Designing a minibinder for a Rhodobacterales acyloxyacyl hydrolase

The target is an acyloxyacyl hydrolase from Rhodobacterales, or possibly one domain of it: MKRHLISLLACGLGLPGSALADSSVIGLTRDGTNRGSGIVAEYHWTGALAEGDRFTAGWATSVLADNNHNGFVGFGVSAEYQISGQNFIEASFMPGYYKEGDVDLGGHMHFRSTLGIGTNITDSAALSFAFSHISNGGLNDRNPGMDMVMLRLTRRY

The starting design is a minibinder of 63 residues: VDDDDDDEDDEDGLDPDNPHMKFFRKFFKLMKKILKDNGKMDEEDEKVLEIFEKFFYFAMALR

Computed backbone of the complex, before any changes:
């Protein structure tokens, strides 16, 4: 029963602009400070908030886990700007939940910001390289933050 | 015009008391070089890139 309610709530949040996410991201992450490697997975509703000729903004959700046993799950906004039709800039801001493993970042509530560049390989596939930062935004006195780079593969449906 | 009074983020961004900003600045410089070398960026593209940079700088400065 509760699992069905959670699924219905997630579907309801996806209804504006598109019933289902219209793209997904799989990525590899590297945290140079703590020598961690991980994976990130995202779903995007790329035009739900704004859509123009070269600019889209929409909702996004993301999960990240690394081999230092840290995790993050977030939901927020993402934007994409097409430079030439082949190259693009992407950015996102996702409030979320940080689960501490080996790295204490100061509490659970965190914010992940991502900025990257990419190239459209085909109409349905893109490759991008991004810098990402996770911090608690000062919600806790201890806020060391985490910086990582990502290699990202995007599939557009 | 090259004197770049915009050095305000250089001086503070290069300040060792915030290594996250230093990493971001290096990444962003590389990103700009890749975009400049790979594509023709017009004035509008440069303006949008600056908006993304400032947003990300603000997001990192929230600490």
């Amino acid at each position: 029963m509760k699992r069905h309610l959670i699924s219905l709530l997630a579907c309801g949040l996806g209804l504006p602009g598109s019933a289902l996410a219209d793209s997904s991201v799989i990525g590899l992450t590297r945290d140079g400070t703590n020598r961690g490697s991980g994976i990130v997975a995202e779903y995007h509703w790329t035009g739900a908030l704004a859509e123009g000729d070269r600019f889209t903004a929409g909702w996004a959700t993301s999960v990240l886990a690394d081999n230092n046993h840290n995790g993050f799950v977030g939901f927020g906004v993402s934007a994409e700007y097409q430079i030439s039709g082949q190259n693009f800039i992407e950015a996102s801001f996702m409030p979320g939940y940080y689960k501490e493993g080996d790295v204490d970042l100061g509490g659970h509530m965190h914010f992940r910001s991502t900025l990257g560049i990419g190239t459209n390989i085909t109409d349905s596939a893109a490759l991008s390289f991004a810098f990402s930062h996770i911090s608690n935004g000062g919600l806790n006195d201890r806020n060391p933050g985490m910086d990582m780079v990502m290699l990202r593969l995007t599939r557009r449906y | 015009v090259d004197d770049d009074d915009d050095d305000e983020d250089d001086e503070d961004g290069l300040d060792p008391d915030n290594p996250h900003m230093k990493f971001f600045r290096k990444f962003f410089k590389l990103m700009k070089k890749i975009l400049k070398d790979n594509g023709k960026m017009d004035e509008e593209d440069e303006k949008v890139l600056e908006i993304f940079e400032k947003f990300f700088y603000f997001a990192m400065a929230l600490r």

The site is a largely hydrophobic stretch of the target's strands, including I89, L115, I117 and F131, with polar residues such as R54, S113, H133 and D147 alongside. The binder lays two helices across it. All structures and changes in binding described here are computed predictions, unconfirmed by experiment.

What happens with F to I at position 52, where the second helix rests a ring on the target's A79, Y81, I89, A91 and L115? The variant is predicted to bind worse than the start, which remains the working design. The model cannot place it reliably, but isoleucine is plausibly too small to span this patch.

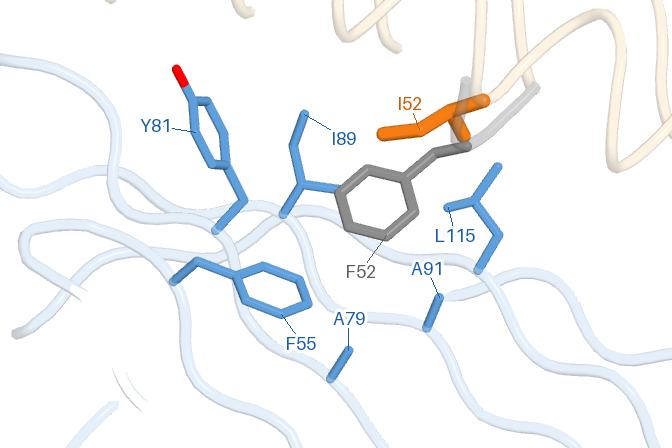
F to I at position 52 near target Y81, I89, A91 and L115, with the old side chain gray, the new one orange and target residues blue. Throughout, dashed lines are the polar contacts of just the one model drawn; some don't hold up in repeat predictions, and the text doesn't count them.

How about F to E at position 24, on the first helix, where the ring touches the target's L115 and F131? This comes out behind in the prediction, with no dependable bound structure. Burying a charge against those greasy side chains is probably costly.

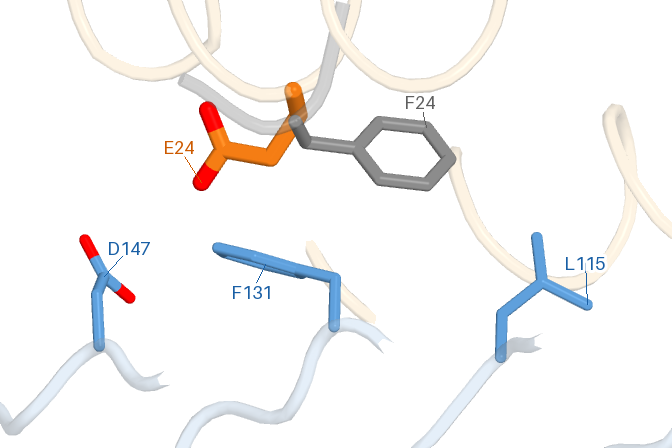
F to E at position 24, with target L115, F131 and D147.

What if F to L at position 28, which touches target L115, comes with L to M at position 49, which touches target I89? The prediction hardly moves, and neither replacement is kept. Binder M49 still meets I89, while L28 only grazes L115. The binder's F27 picks up L115, which may compensate.

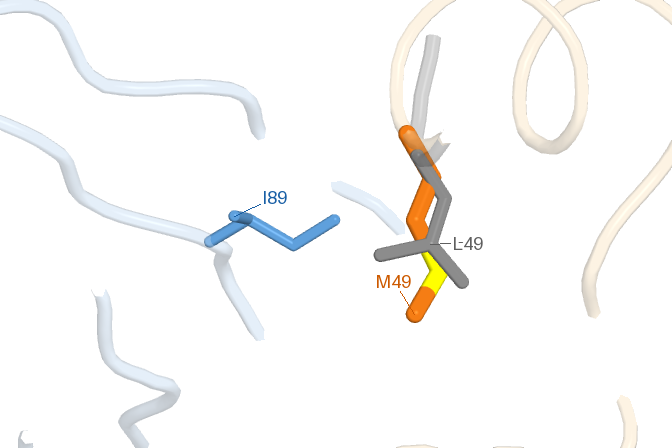
L to M at position 49, beside target I89.

The binder's F27 lies against the target's F129, A130 and F131, so what does F to L at position 27 do? By the model, the variant is less likely to bind. Its placement is too uncertain for contacts to explain why, though leucine's shape may suit this spot poorly.

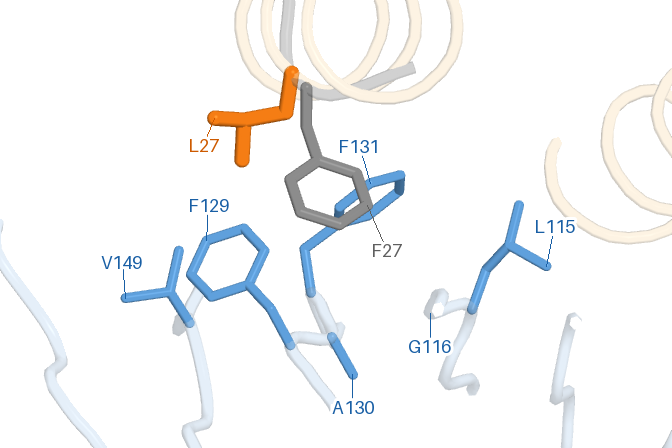
F to L at position 27, with target F129, A130 and F131.

And F to S at position 56, where the ring covers the target's S113, T114, L115 and F131? The modelled interface deteriorates, and no trustworthy arrangement emerges. A small polar serine presumably leaves much of that surface uncovered.

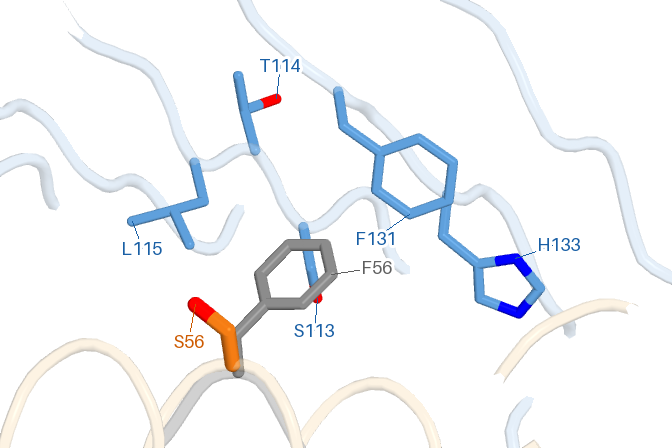
F to S at position 56, with target S113, T114, L115 and F131.

What follows from F to H at position 24 together with D to E at position 45? The ring sits on target L115 and F131, while the aspartate forms a salt bridge with target R54, hydrogen bonds to Y81 and touches I83. The pair falls behind in the prediction and cannot be positioned with confidence. A polar ring on hydrophobic ground could be responsible, as could the longer acid.

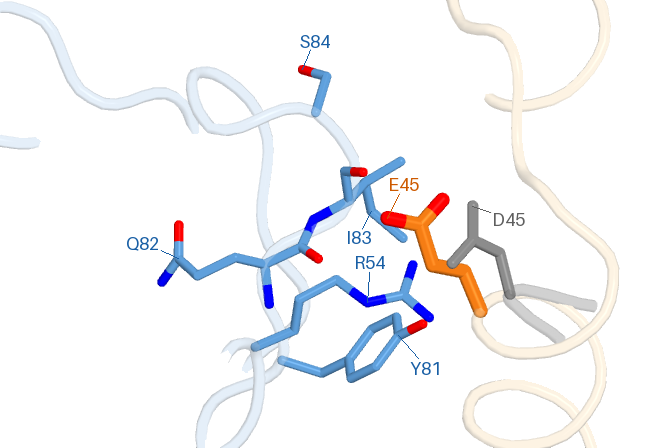
D to E at position 45, overlaid on the earlier design's pose, with target R54, Y81 and I83.

How does F to L at position 24, again over target L115 and F131, fare alongside L to G at position 35, whose leucine meets target I83, I89 and I117? Predicted binding is worse, and the bound geometry is unclear. Glycine removes a hydrophobic side chain and may loosen the helix, but the two effects cannot be separated.

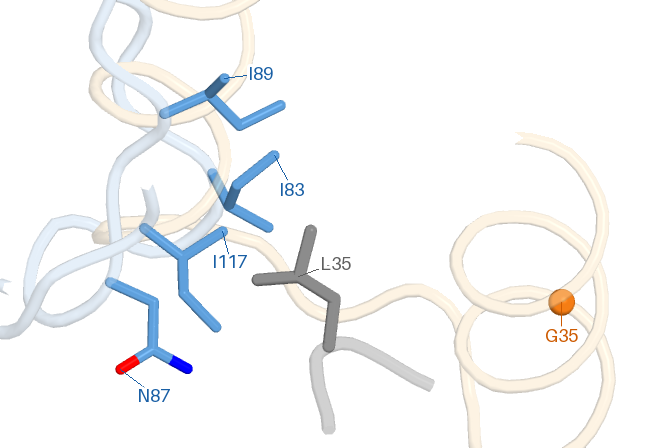
L to G at position 35, overlaid on the earlier design's pose, with target I83, I89 and I117.

Near the binder's C terminus, M60 touches target F131 and H133, and L62 brushes target G137. What comes of M to I at position 60 with L to A at position 62? The variant comes out ahead in the prediction and becomes the working design. I60 keeps only H133, and A62 has no lasting contact. The binder also loses packing from A59 to target F93 and a backbone hydrogen bond from R63 to target G138. The contacts do not explain the gain, and neither replacement can claim it alone.

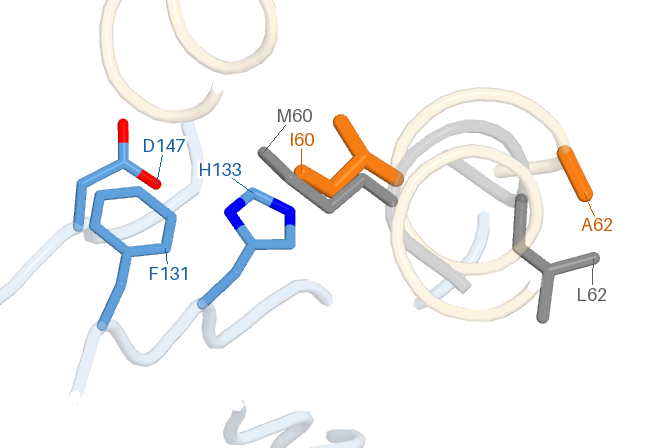
M to I at position 60 and L to A at position 62, with target F131, H133 and D147.

What would you expect from F to A at position 24, replacing the ring on target L115 and F131? The modelled interface improves, and the alanine is carried forward. It still touches F131, which the binder's F28 now reaches too. Farther off, binder D45 trades target Y81 for S84, and binder I34 leaves target I117. A small side chain may let the helices settle differently against the strands.

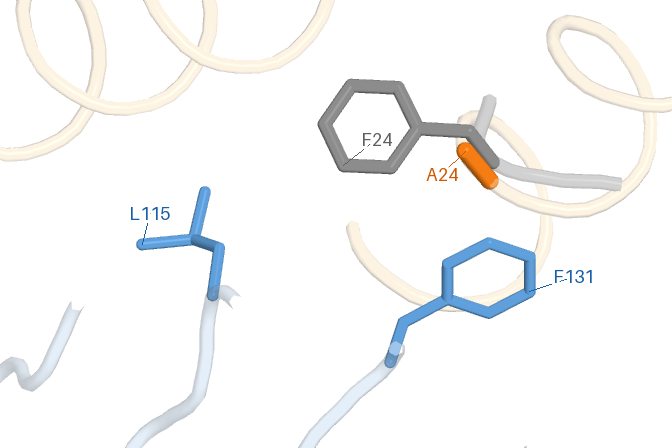
F to A at position 24, with target L115 and F131.

What about A to H at position 59, where alanine only skims the target's S113? This variant is predicted to bind better and takes over as the working design. The histidine nestles against target F93, F111, R112, S113 and H133, hydrogen bonding to S113, S135 and the backbone of F111. Binder I34 and D45 also regain their earlier partners. A ring with polar nitrogens seems well matched to this partly aromatic, partly polar patch.

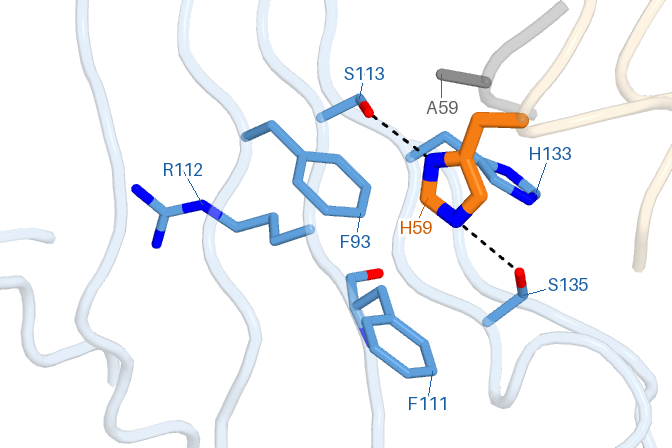
A to H at position 59, with target F93, F111, R112, S113, H133 and S135.

In this setting, how does F to I at position 52 turn out, with the ring now on target A79, I89, A91 and L115? It lands far behind in the prediction. Of those partners, isoleucine retains only L115, which suggests that the ring's reach matters.

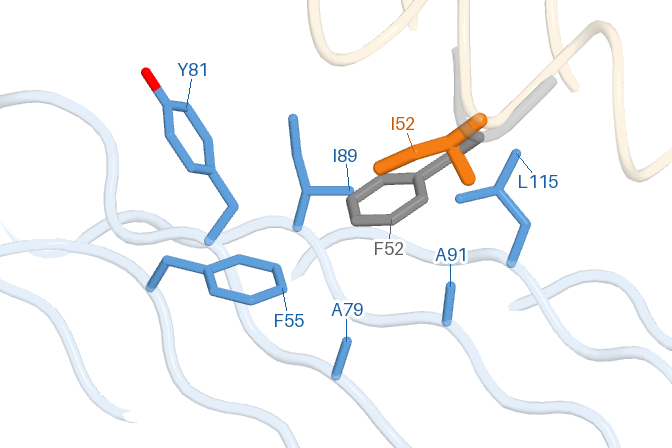
F to I at position 52, with target A79, I89, A91 and L115.

The binder's N38 scarcely reaches target N87, so what does N to L at position 38 bring? Predicted binding is about the same, and the working design stands. Leucine makes equally faint contact, probably because this position lies at the fringe of the interface.

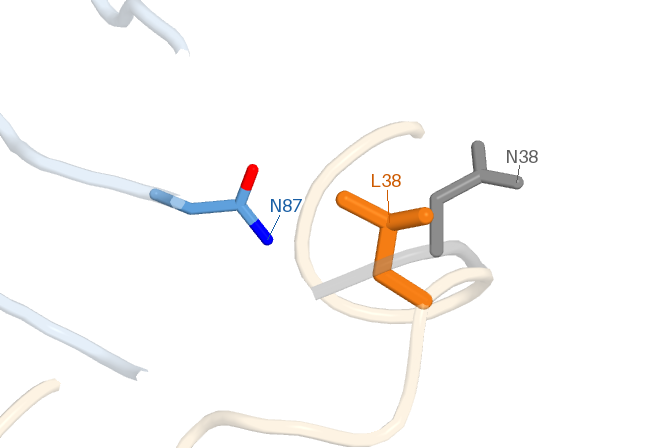
N to L at position 38, beside target N87.

What of F to V at position 27, whose ring now meets target F129, A130, F131 and V149? The model puts the two designs roughly level, so phenylalanine stays. Valine holds F129 and F131, while binder M31 gains target F129 and A130, perhaps filling in. The earlier leucine was tried in a different working design, so the contrast may reflect surroundings as well as shape.

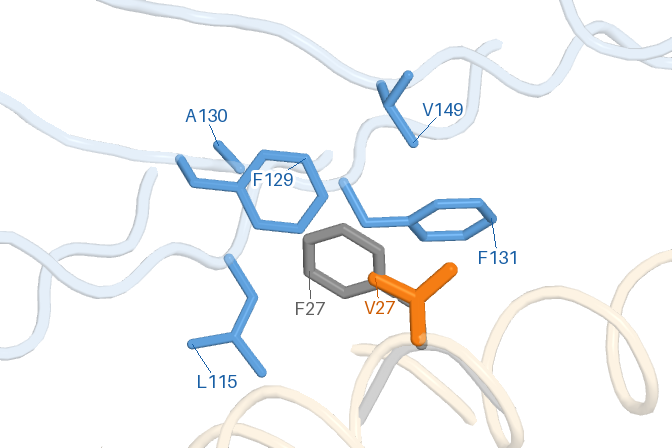
F to V at position 27, with target F129, A130, F131 and V149.

Where does F to I at position 52 lead when joined by F to Q at position 56? The first ring covers target A79, I89, A91 and L115, and the second spans target S113 to L115 and F131 to H133. The modelled interface deteriorates sharply. I52 keeps A91 and L115, while Q56 touches S113 and F131, hydrogen bonding to both backbones and the serine side chain. Those bonds apparently cannot repay the lost packing, although glutamine's share is unclear because I52 alone is already very costly.

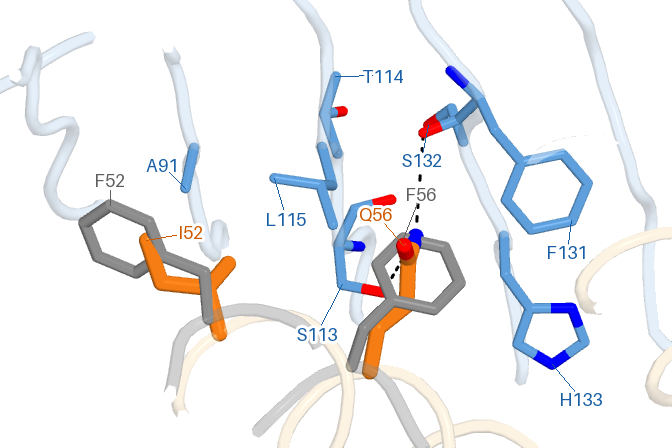
F to Q at position 56 and F to I at position 52, with target A91, S113, L115 and F131.

How does the model respond to A to Y at position 24, where alanine touches target F131? It finds the variant far less likely to bind and gives no reliable structure for the complex. The bulky, hydroxyl-tipped ring may prevent the fit that alanine allows.

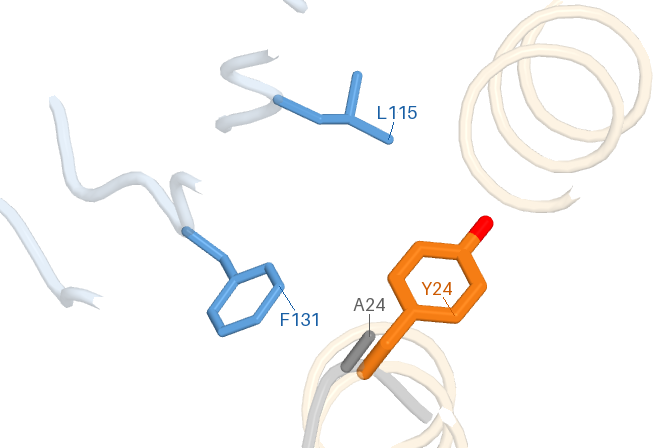
A to Y at position 24, with target L115 and F131.

What results from L to V at position 49, where leucine leans on target I89? The variant is predicted to bind worse and is set aside. Valine still touches I89, so the local contacts offer little explanation, though binder R63 loses a hydrogen bond to the backbone of target N143. Valine's weaker preference for helices may contribute.

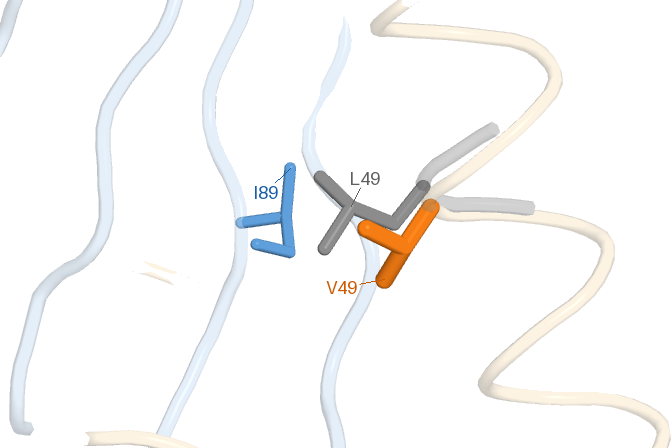
L to V at position 49, beside target I89.

The best design carries F to A at position 24, A to H at position 59, M to I at position 60 and L to A at position 62. It is predicted to bind far better than the start, with a confidently modelled interface. Its sequence is: VDDDDDDEDDEDGLDPDNPHMKFARKFFKLMKKILKDNGKMDEEDEKVLEIFEKFFYFHIAAR

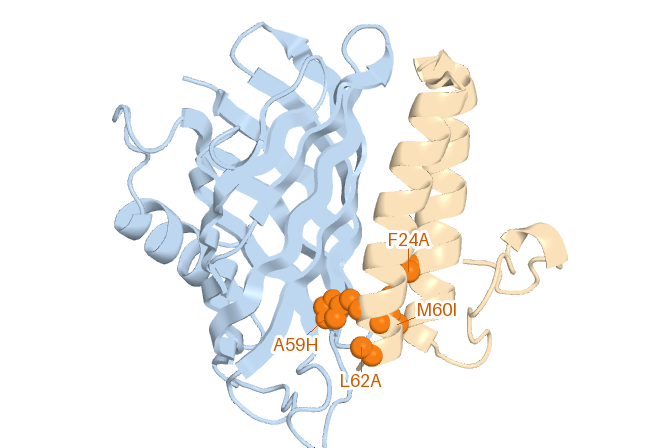
The whole final complex, with the target pale blue, the binder pale orange and side chains that differ from the start as orange spheres.

So what does this target want from a binder? The predictions favor broad hydrophobic coverage of its strands, with phenylalanines at binder positions 52 and 56, leucine at 49, and histidine at 59 to combine packing with hydrogen bonds near target S113 and S135. They favor a small alanine at 24, and I60 and A62 as a pair. Binder M31 and L35 extend the hydrophobic face, while H20 and D45 pair with target D147 and R54, though none of these was changed alone.

The model tolerates valine at 27 in the later design, leucine at 38, and leucine at 28 together with methionine at 49. It argues against shrinking the rings at 52 and 56, placing glutamate or tyrosine at 24, using valine at 49 and, at least in the starting design, putting leucine at 27.